The target is a Big-1 domain-containing protein from Gammaproteobacteria.

Target sequence: MISTVCVYDGKGRPVKNKKVEISIPGVLSGGMAHGFTDSSGCANISHSARGVAKIYVGGSQVGRFTVPGRTTVTIC

Starting antibody Fv, with heavy (HC) and light (LC) chains each numbered sequentially: VH: EVKLEESGGGLVQPGGSMKLSCAASGFTFRKYAMDWVRQSPEKGLEWVAEIGTKLNNYAIHYAESVKGRFTVSRDDSKSSVYLQMNSLRAEDTGIYYCSGFDFDYWGQGTLVTVSA VL: QVVLTQSPGIMSASPGEKVTITCSASSSVNYIYWFQQKPGTSPKLWIYSTSNLYSGVPARFRGSGSGTSYSLTISRMEAEDAATYYCQQLYLYTTTFGGGTKLEIK

The predicted pose of the binder on its target:
Amino acid sequence: MISTVCVYDGKGRPVKNKKVEISIPGVLSGGMAHGFTDSSGCANISHSARGVAKIYVGGSQVGRFTVPGRTTVTIC
Amino acid sequence: EVKLEESGGGLVQPGGSMKLSCAASGFTFRKYAMDWVRQSPEKGLEWVAEIGTKLNNYAIHYAESVKGRFTVSRDDSKSSVYLQMNSLRAEDTGIYYCSGFDFDYWGQGTLVTVSA
Amino acid sequence: QVVLTQSPGIMSASPGEKVTITCSASSSVNYIYWFQQKPGTSPKLWIYSTSNLYSGVPARFRGSGSGTSYSLTISRMEAEDAATYYCQQLYLYTTTFGGGTKLEIK
């Protein structure tokens, strides 16, 4: 399964080449997956679990979304 | 080892105010959202509030039952999260836990009793 | 905001009995999580994403449901299963718990 997280700054600009991780509660080794944002600010993350995932950008928690799916986050 | 220690509970009259604190250790506190959850015999576990990280501008969310009366805050330099409770009601009586890292870690709780 | 209503509030079961605990949502949700709590301890994640057993959870436990109706089932009650069970749902910015079901051993 593929989920997409797009990362923007406070001025709406895409944040490029940033590590994005997703973690699904209850799935220790298989629930943490990552990708890196591309030139449009989006990371495509391959994962095997379903549920509500927490989103980490640069190791800091910034949101949640239902996986598989697509969402955006804004960072400072 | 991860530790969460709540404090500041006690007896308070209806309409009163109280501030709870939670001191955290054993993990990089600033990287995780933190939650307050309360427990009573009548309602069981009830989520109260969440505060995010610096990276999401400390985004704050409240349960509908406490909006406008409670304020959550954090101090990353002290690895602490706080809950300011105003206009307290009898139904706010319960054990208040702080919780972190996707509800994997819970403190022992602090008792808040709202009674005339 | 979604309200989760658990039923029953309290129940008793003898060893070997089948137990069913229900969780009803006020509006449709995608996934339900279950926690087990024993006296003097923190809640523990028990079932995630509606039907998946957390690591170390006995195979006699089962989660099921969809939409607004969810359940936790124990095929054969054991004494160690006596606990309070809470359902939970997560949204983007909020979470809610059910009111709990206290399960006692006869």

All structures and changes in binding described here are computed, and none has been confirmed by measurement.

## Design 1

With HC K31H in CDR-H1 and LC Y31F in CDR-L1, predicted affinity is about unchanged. Histidine keeps lysine's contacts with target G59 and Q61, adding a hydrogen bond to the G59 backbone and packing against S60. Phenylalanine covers target R50, G51 and T66 as tyrosine did, suggesting that the hydroxyl contributes little here. The starting Fv remains the working design.

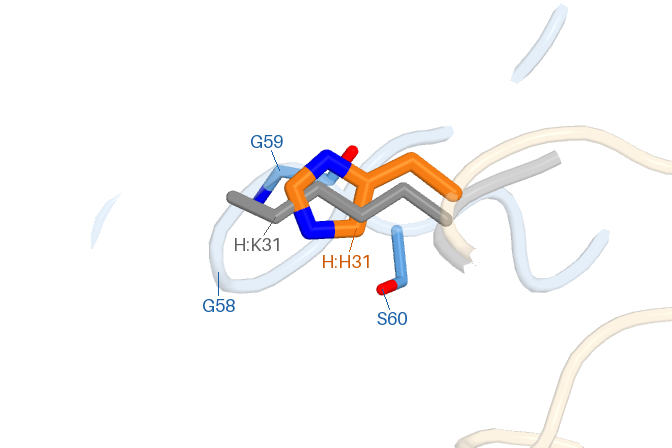
HC K31H beside target G58, G59 and S60, with the old side chain gray, the new one orange and target residues blue. The close-ups each come from a single predicted structure, whose polar contacts are dashed; the text follows the consensus of the predictions, so the two can differ.

## Design 2

LC Y31G, paired with LC Y54N in CDR-L2, is predicted to impair binding severely. The changes remove one ring from target R50, G51 and T66 and another from target G26, and the complex can no longer be modelled reliably. Lost aromatic packing is a plausible cause, though the two effects cannot be separated. Both changes are dropped.

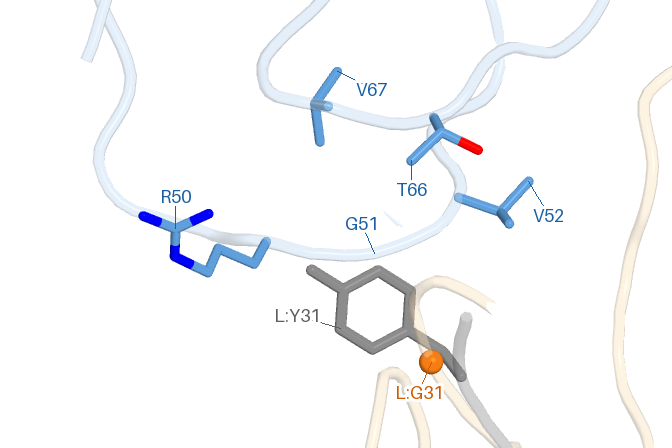
LC Y31G with target R50, G51, V52, T66 and V67.

## Design 3

LC Y33I, in CDR-L1, is predicted to improve binding. Tyrosine lay against target P25 and hydrogen-bonded to the V52 backbone, whereas isoleucine only grazes P25. LC Y31 takes over the V52 bond and leaves target R50 and T66, while LC S49 loses its bond to R50. LC N30 now meets target G51, and HC D102 bonds to target Q61. The smaller side chain may let the interface settle differently. This becomes the working design.

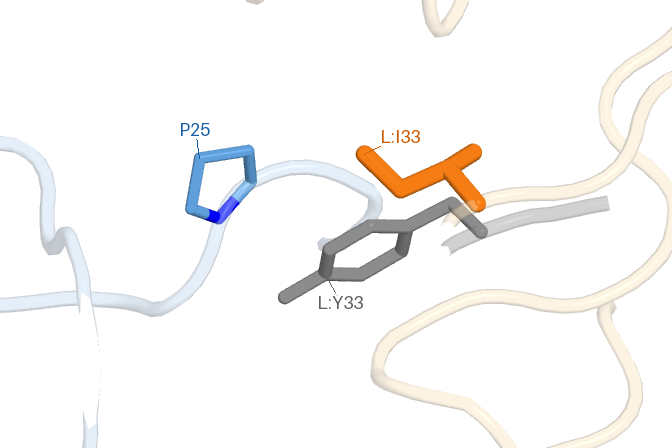
LC Y33I near target P25, with the old binder overlaid on the new pose.

## Design 4

HC L55A, in CDR-H2, scores below the working design. Leucine rested on a largely hydrophobic patch of target V57, S60, V62 and I75; alanine retains only the main-chain hydrogen bond with C76. LC N30 also loses contact with target G51. The reduced packing may account for the drop in this background, and leucine stays.

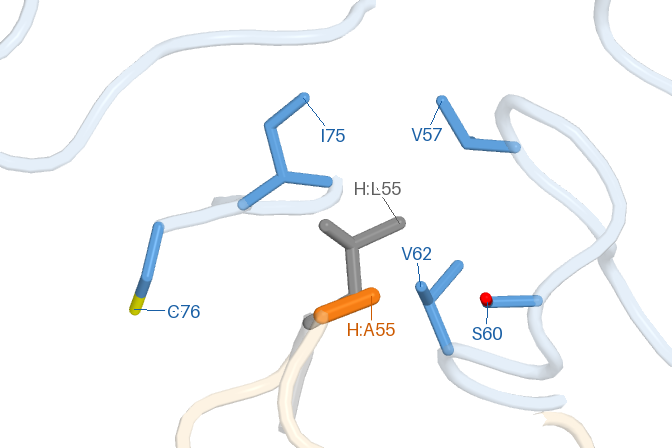
HC L55A facing target V57, S60, V62, I75 and C76.

## Design 5

Predicted affinity falls with HC D102M in CDR-H3. Aspartate formed a hydrogen bond with target Q61 and a salt bridge with R64. Methionine lies against target P25, V52, K54 and R64 but makes neither polar link, and the contact between LC N30 and target G51 disappears. This basic pocket seems to prefer a polar partner, so aspartate is retained.

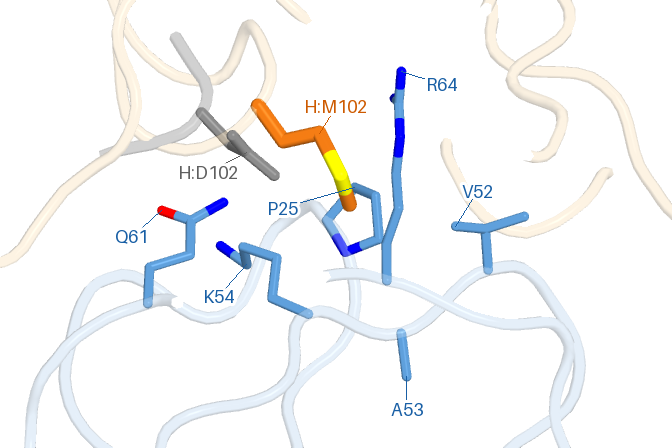
HC D102M among target P25, V52, A53, K54, Q61 and R64.

## Design 6

Combining HC L55A with LC N30D in CDR-L1 gives what is expected to be a stronger binder. Alanine again keeps just the backbone bond to target C76, and HC Y105 loses contact with target L28. Aspartate sits against target G51, as asparagine did. Since HC L55A alone scored lower, the gain points to LC N30D. The contacts do not explain it, though attraction to nearby target R50 is possible. Both changes enter the working design.

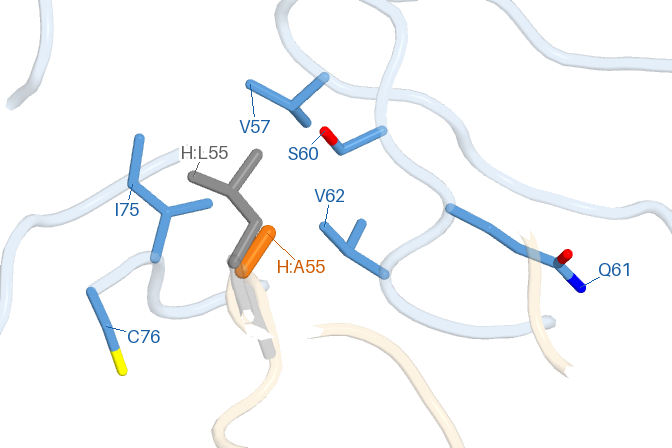
HC L55A with target V57, S60, Q61, V62, I75 and C76.

## Design 7

The framework change LC Y48N is predicted to bind far more weakly. Tyrosine spanned the target loop from I24 to V27, while asparagine only brushes P25, G26 and V52. HC D104 loses its bond to target G26, LC D30 leaves target G51, and LC L90 leaves target P25. The likely problem is that these contacts go with nothing to replace them. The change is discarded.

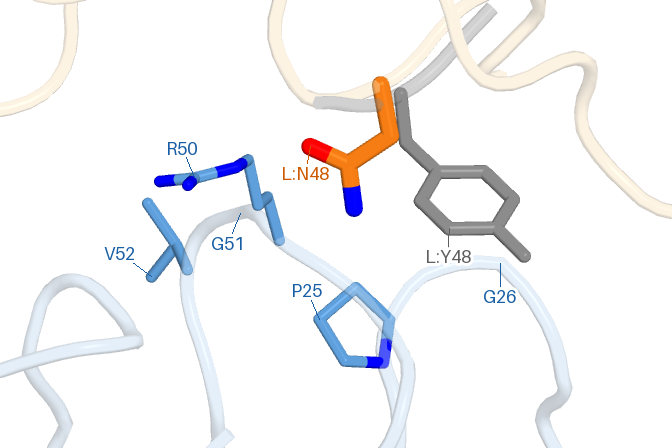
LC Y48N near target P25, G26, R50, G51 and V52, with the old binder overlaid on the new pose.

## Design 8

HC Y32S in CDR-H1 and HC T53N in CDR-H2 together score far below the working design. Tyrosine had packed against target Y56, and threonine had both touched target Q61 and hydrogen-bonded to its backbone. The variant has no dependable modelled placement, so disruption along this target strand is only an inference. Neither change is kept.

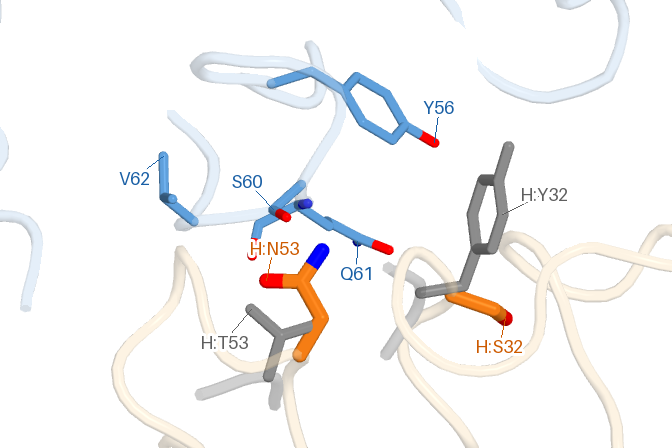
HC T53N and HC Y32S with target Y56, S60, Q61 and V62, the variant overlaid on the earlier design's pose.

## Design 9

HC Y32N with HC D102S leaves predicted binding roughly level. Asparagine replaces ring packing on target Y56 with a hydrogen bond. Serine keeps the bond to target Q61 and hydrogen-bonds to R64, which gains a salt bridge from HC D35. Contacts with target G26, G51 and V52 are lost elsewhere. Unlike methionine, serine preserves a polar network, which may offset those losses. The working design stands.

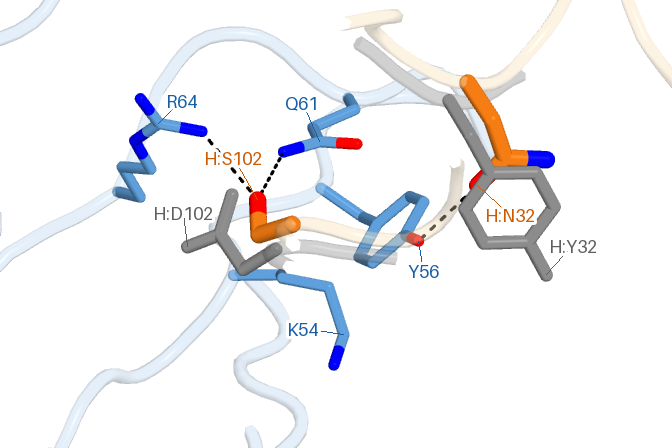
HC D102S and HC Y32N with target K54, Y56, Q61 and R64, the old binder overlaid on the new pose.

## Design 10

Predicted affinity falls sharply with LC L90E and LC Y91R, both in CDR-L3. Glutamate trades leucine's packing on target P25 and V52 for salt bridges with K54 and R64, and HC D102 switches its bridge from R64 to K54. Arginine, like the tyrosine before it, hardly reaches target V52 and R64. Burying charge in place of hydrophobic contact may be costly, as may placing arginine near R64. The pair is set aside.

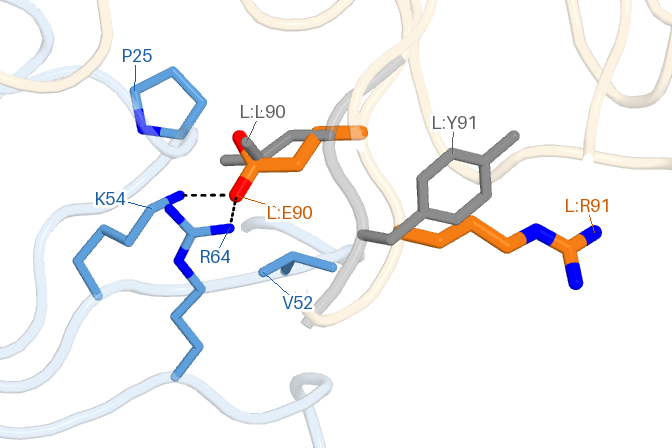
LC L90E and LC Y91R beside target P25, V52, K54 and R64.

## Design 11

A design carrying HC D104R in CDR-H3 and LC Y48G is predicted to bind more tightly. Arginine gives up aspartate's bond to target G26 and finds no stable partner, and glycine loses most of tyrosine's packing on that loop. However, LC S49 and LC N52 now hydrogen-bond to the backbones of target P25 and G26, respectively, and HC D102 bridges to target K54 instead of R64.

Glycine may make room for CDR-L2 to approach the loop, supplying the compensation missing with asparagine. Neither change is isolated, and both join the working design.

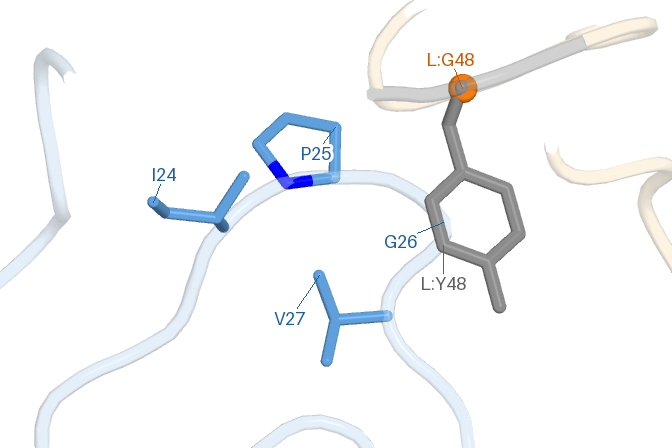
LC Y48G beside target I24, P25, G26 and V27.

## Design 12

HC A55W plus LC Y31R is expected to be a much weaker binder. Alanine had a backbone bond to target C76, while tyrosine covered target I24, P25 and G51 and bonded to V52. No trustworthy complex emerges. Tryptophan may be too bulky, or arginine poorly suited to a site near target R50. Both are dropped.

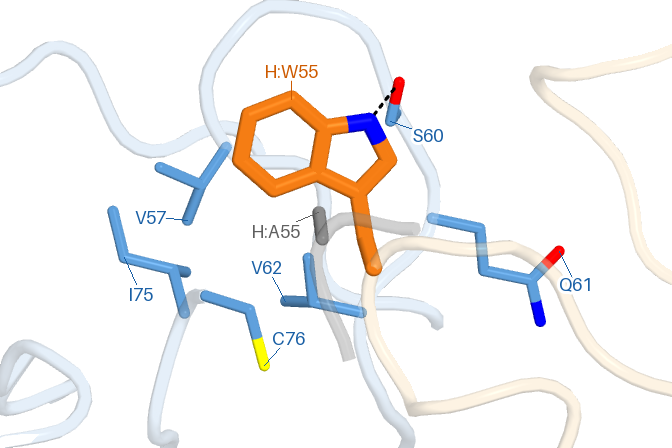
HC A55W with target V57, S60, Q61, V62, I75 and C76.

## Design 13

HC T53D and LC Y31W are predicted to impair binding greatly, leaving the binder's placement uncertain. Aspartate lacks the hydroxyl that probably bonded to the target Q61 backbone. Tryptophan is aromatic, but may not reproduce tyrosine's fit against target I24, P25 and G51 or its bond to V52. Either could be responsible, and neither is carried forward.

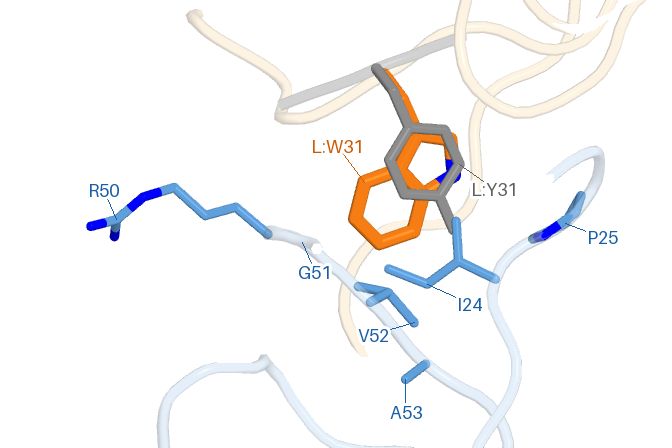
LC Y31W with target I24, P25, R50, G51, V52 and A53, the variant overlaid on the earlier design's pose.

## Design 14

HC Y32S with LC Y91S scores about even with the working design, which is retained. HC S32 loses the packing on target Y56 and only skims Q61. LC S91 keeps the hydrogen bond to target R64, which uses the binder's backbone. Both rings appear dispensable, making HC T53N the likelier cause of the drop in design 8, although the background differs.

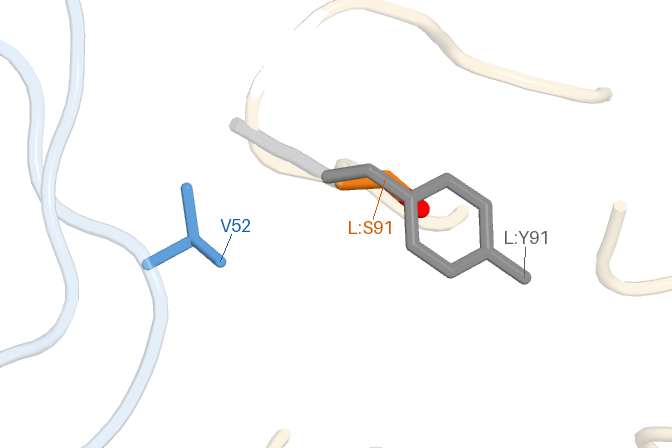
LC Y91S near target V52.

## Design 15

LC Y31R combined with LC L90A is predicted to bind much more weakly, and the model cannot place it reliably. Both original side chains packed against target P25, and both engaged V52. Removing the ring and shortening the leucine probably strips the cover from this hydrophobic patch, though their shares are unknown. The working design is unchanged.

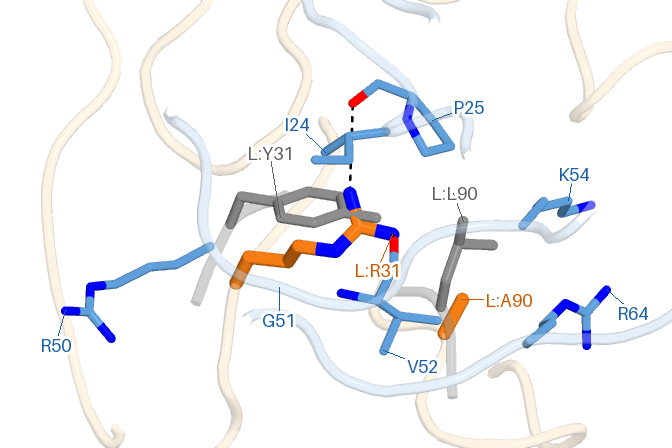
LC Y31R and LC L90A with target I24, P25, R50, G51, V52, K54 and R64.

## What the predictions favor

Design 11 is the best overall and scores far above the start, with a confidently modelled interface. It carries HC L55A and D104R, and LC N30D, Y33I and Y48G.

Final sequence: VH: EVKLEESGGGLVQPGGSMKLSCAASGFTFRKYAMDWVRQSPEKGLEWVAEIGTKANNYAIHYAESVKGRFTVSRDDSKSSVYLQMNSLRAEDTGIYYCSGFDFRYWGQGTLVTVSA VL: QVVLTQSPGIMSASPGEKVTITCSASSSVDYIIWFQQKPGTSPKLWIGSTSNLYSGVPARFRGSGSGTSYSLTISRMEAEDAATYYCQQLYLYTTTFGGGTKLEIK

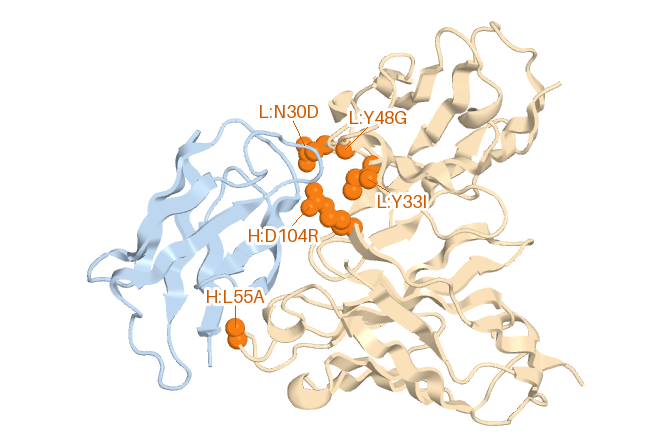
The whole final complex, with the target pale blue, the binder pale orange and side chains that differ from the start as orange spheres.

Around target I24, P25, G51 and V52, the predictions favor hydrophobic cover from a tyrosine-sized ring at LC 31 and leucine at LC 90, with the smaller isoleucine at LC 33 and aspartate at LC 30. The target's P25–G26 backbone takes hydrogen bonds from CDR-L2, seen with glycine at LC 48 alongside HC D104R. Asparagine at LC 48 is disfavored.

Along target Q61 and V62, the favored design uses backbone bonds from HC K31 and A33, plus contacts from HC T53 and N56. Target K54 and R64 suit acidic or small polar partners, such as HC E50 and aspartate or serine at HC 102, rather than methionine. HC 55 bonds to target C76 through its backbone, though trimming its leucine alone lowers predicted affinity. HC 32 and LC 91 tolerate serine.

The changes to avoid are glycine, arginine or tryptophan at LC 31, glutamate or alanine at LC 90, and asparagine or aspartate at HC 53. Each appears only in paired changes, so these warnings are less certain than the large predicted losses suggest.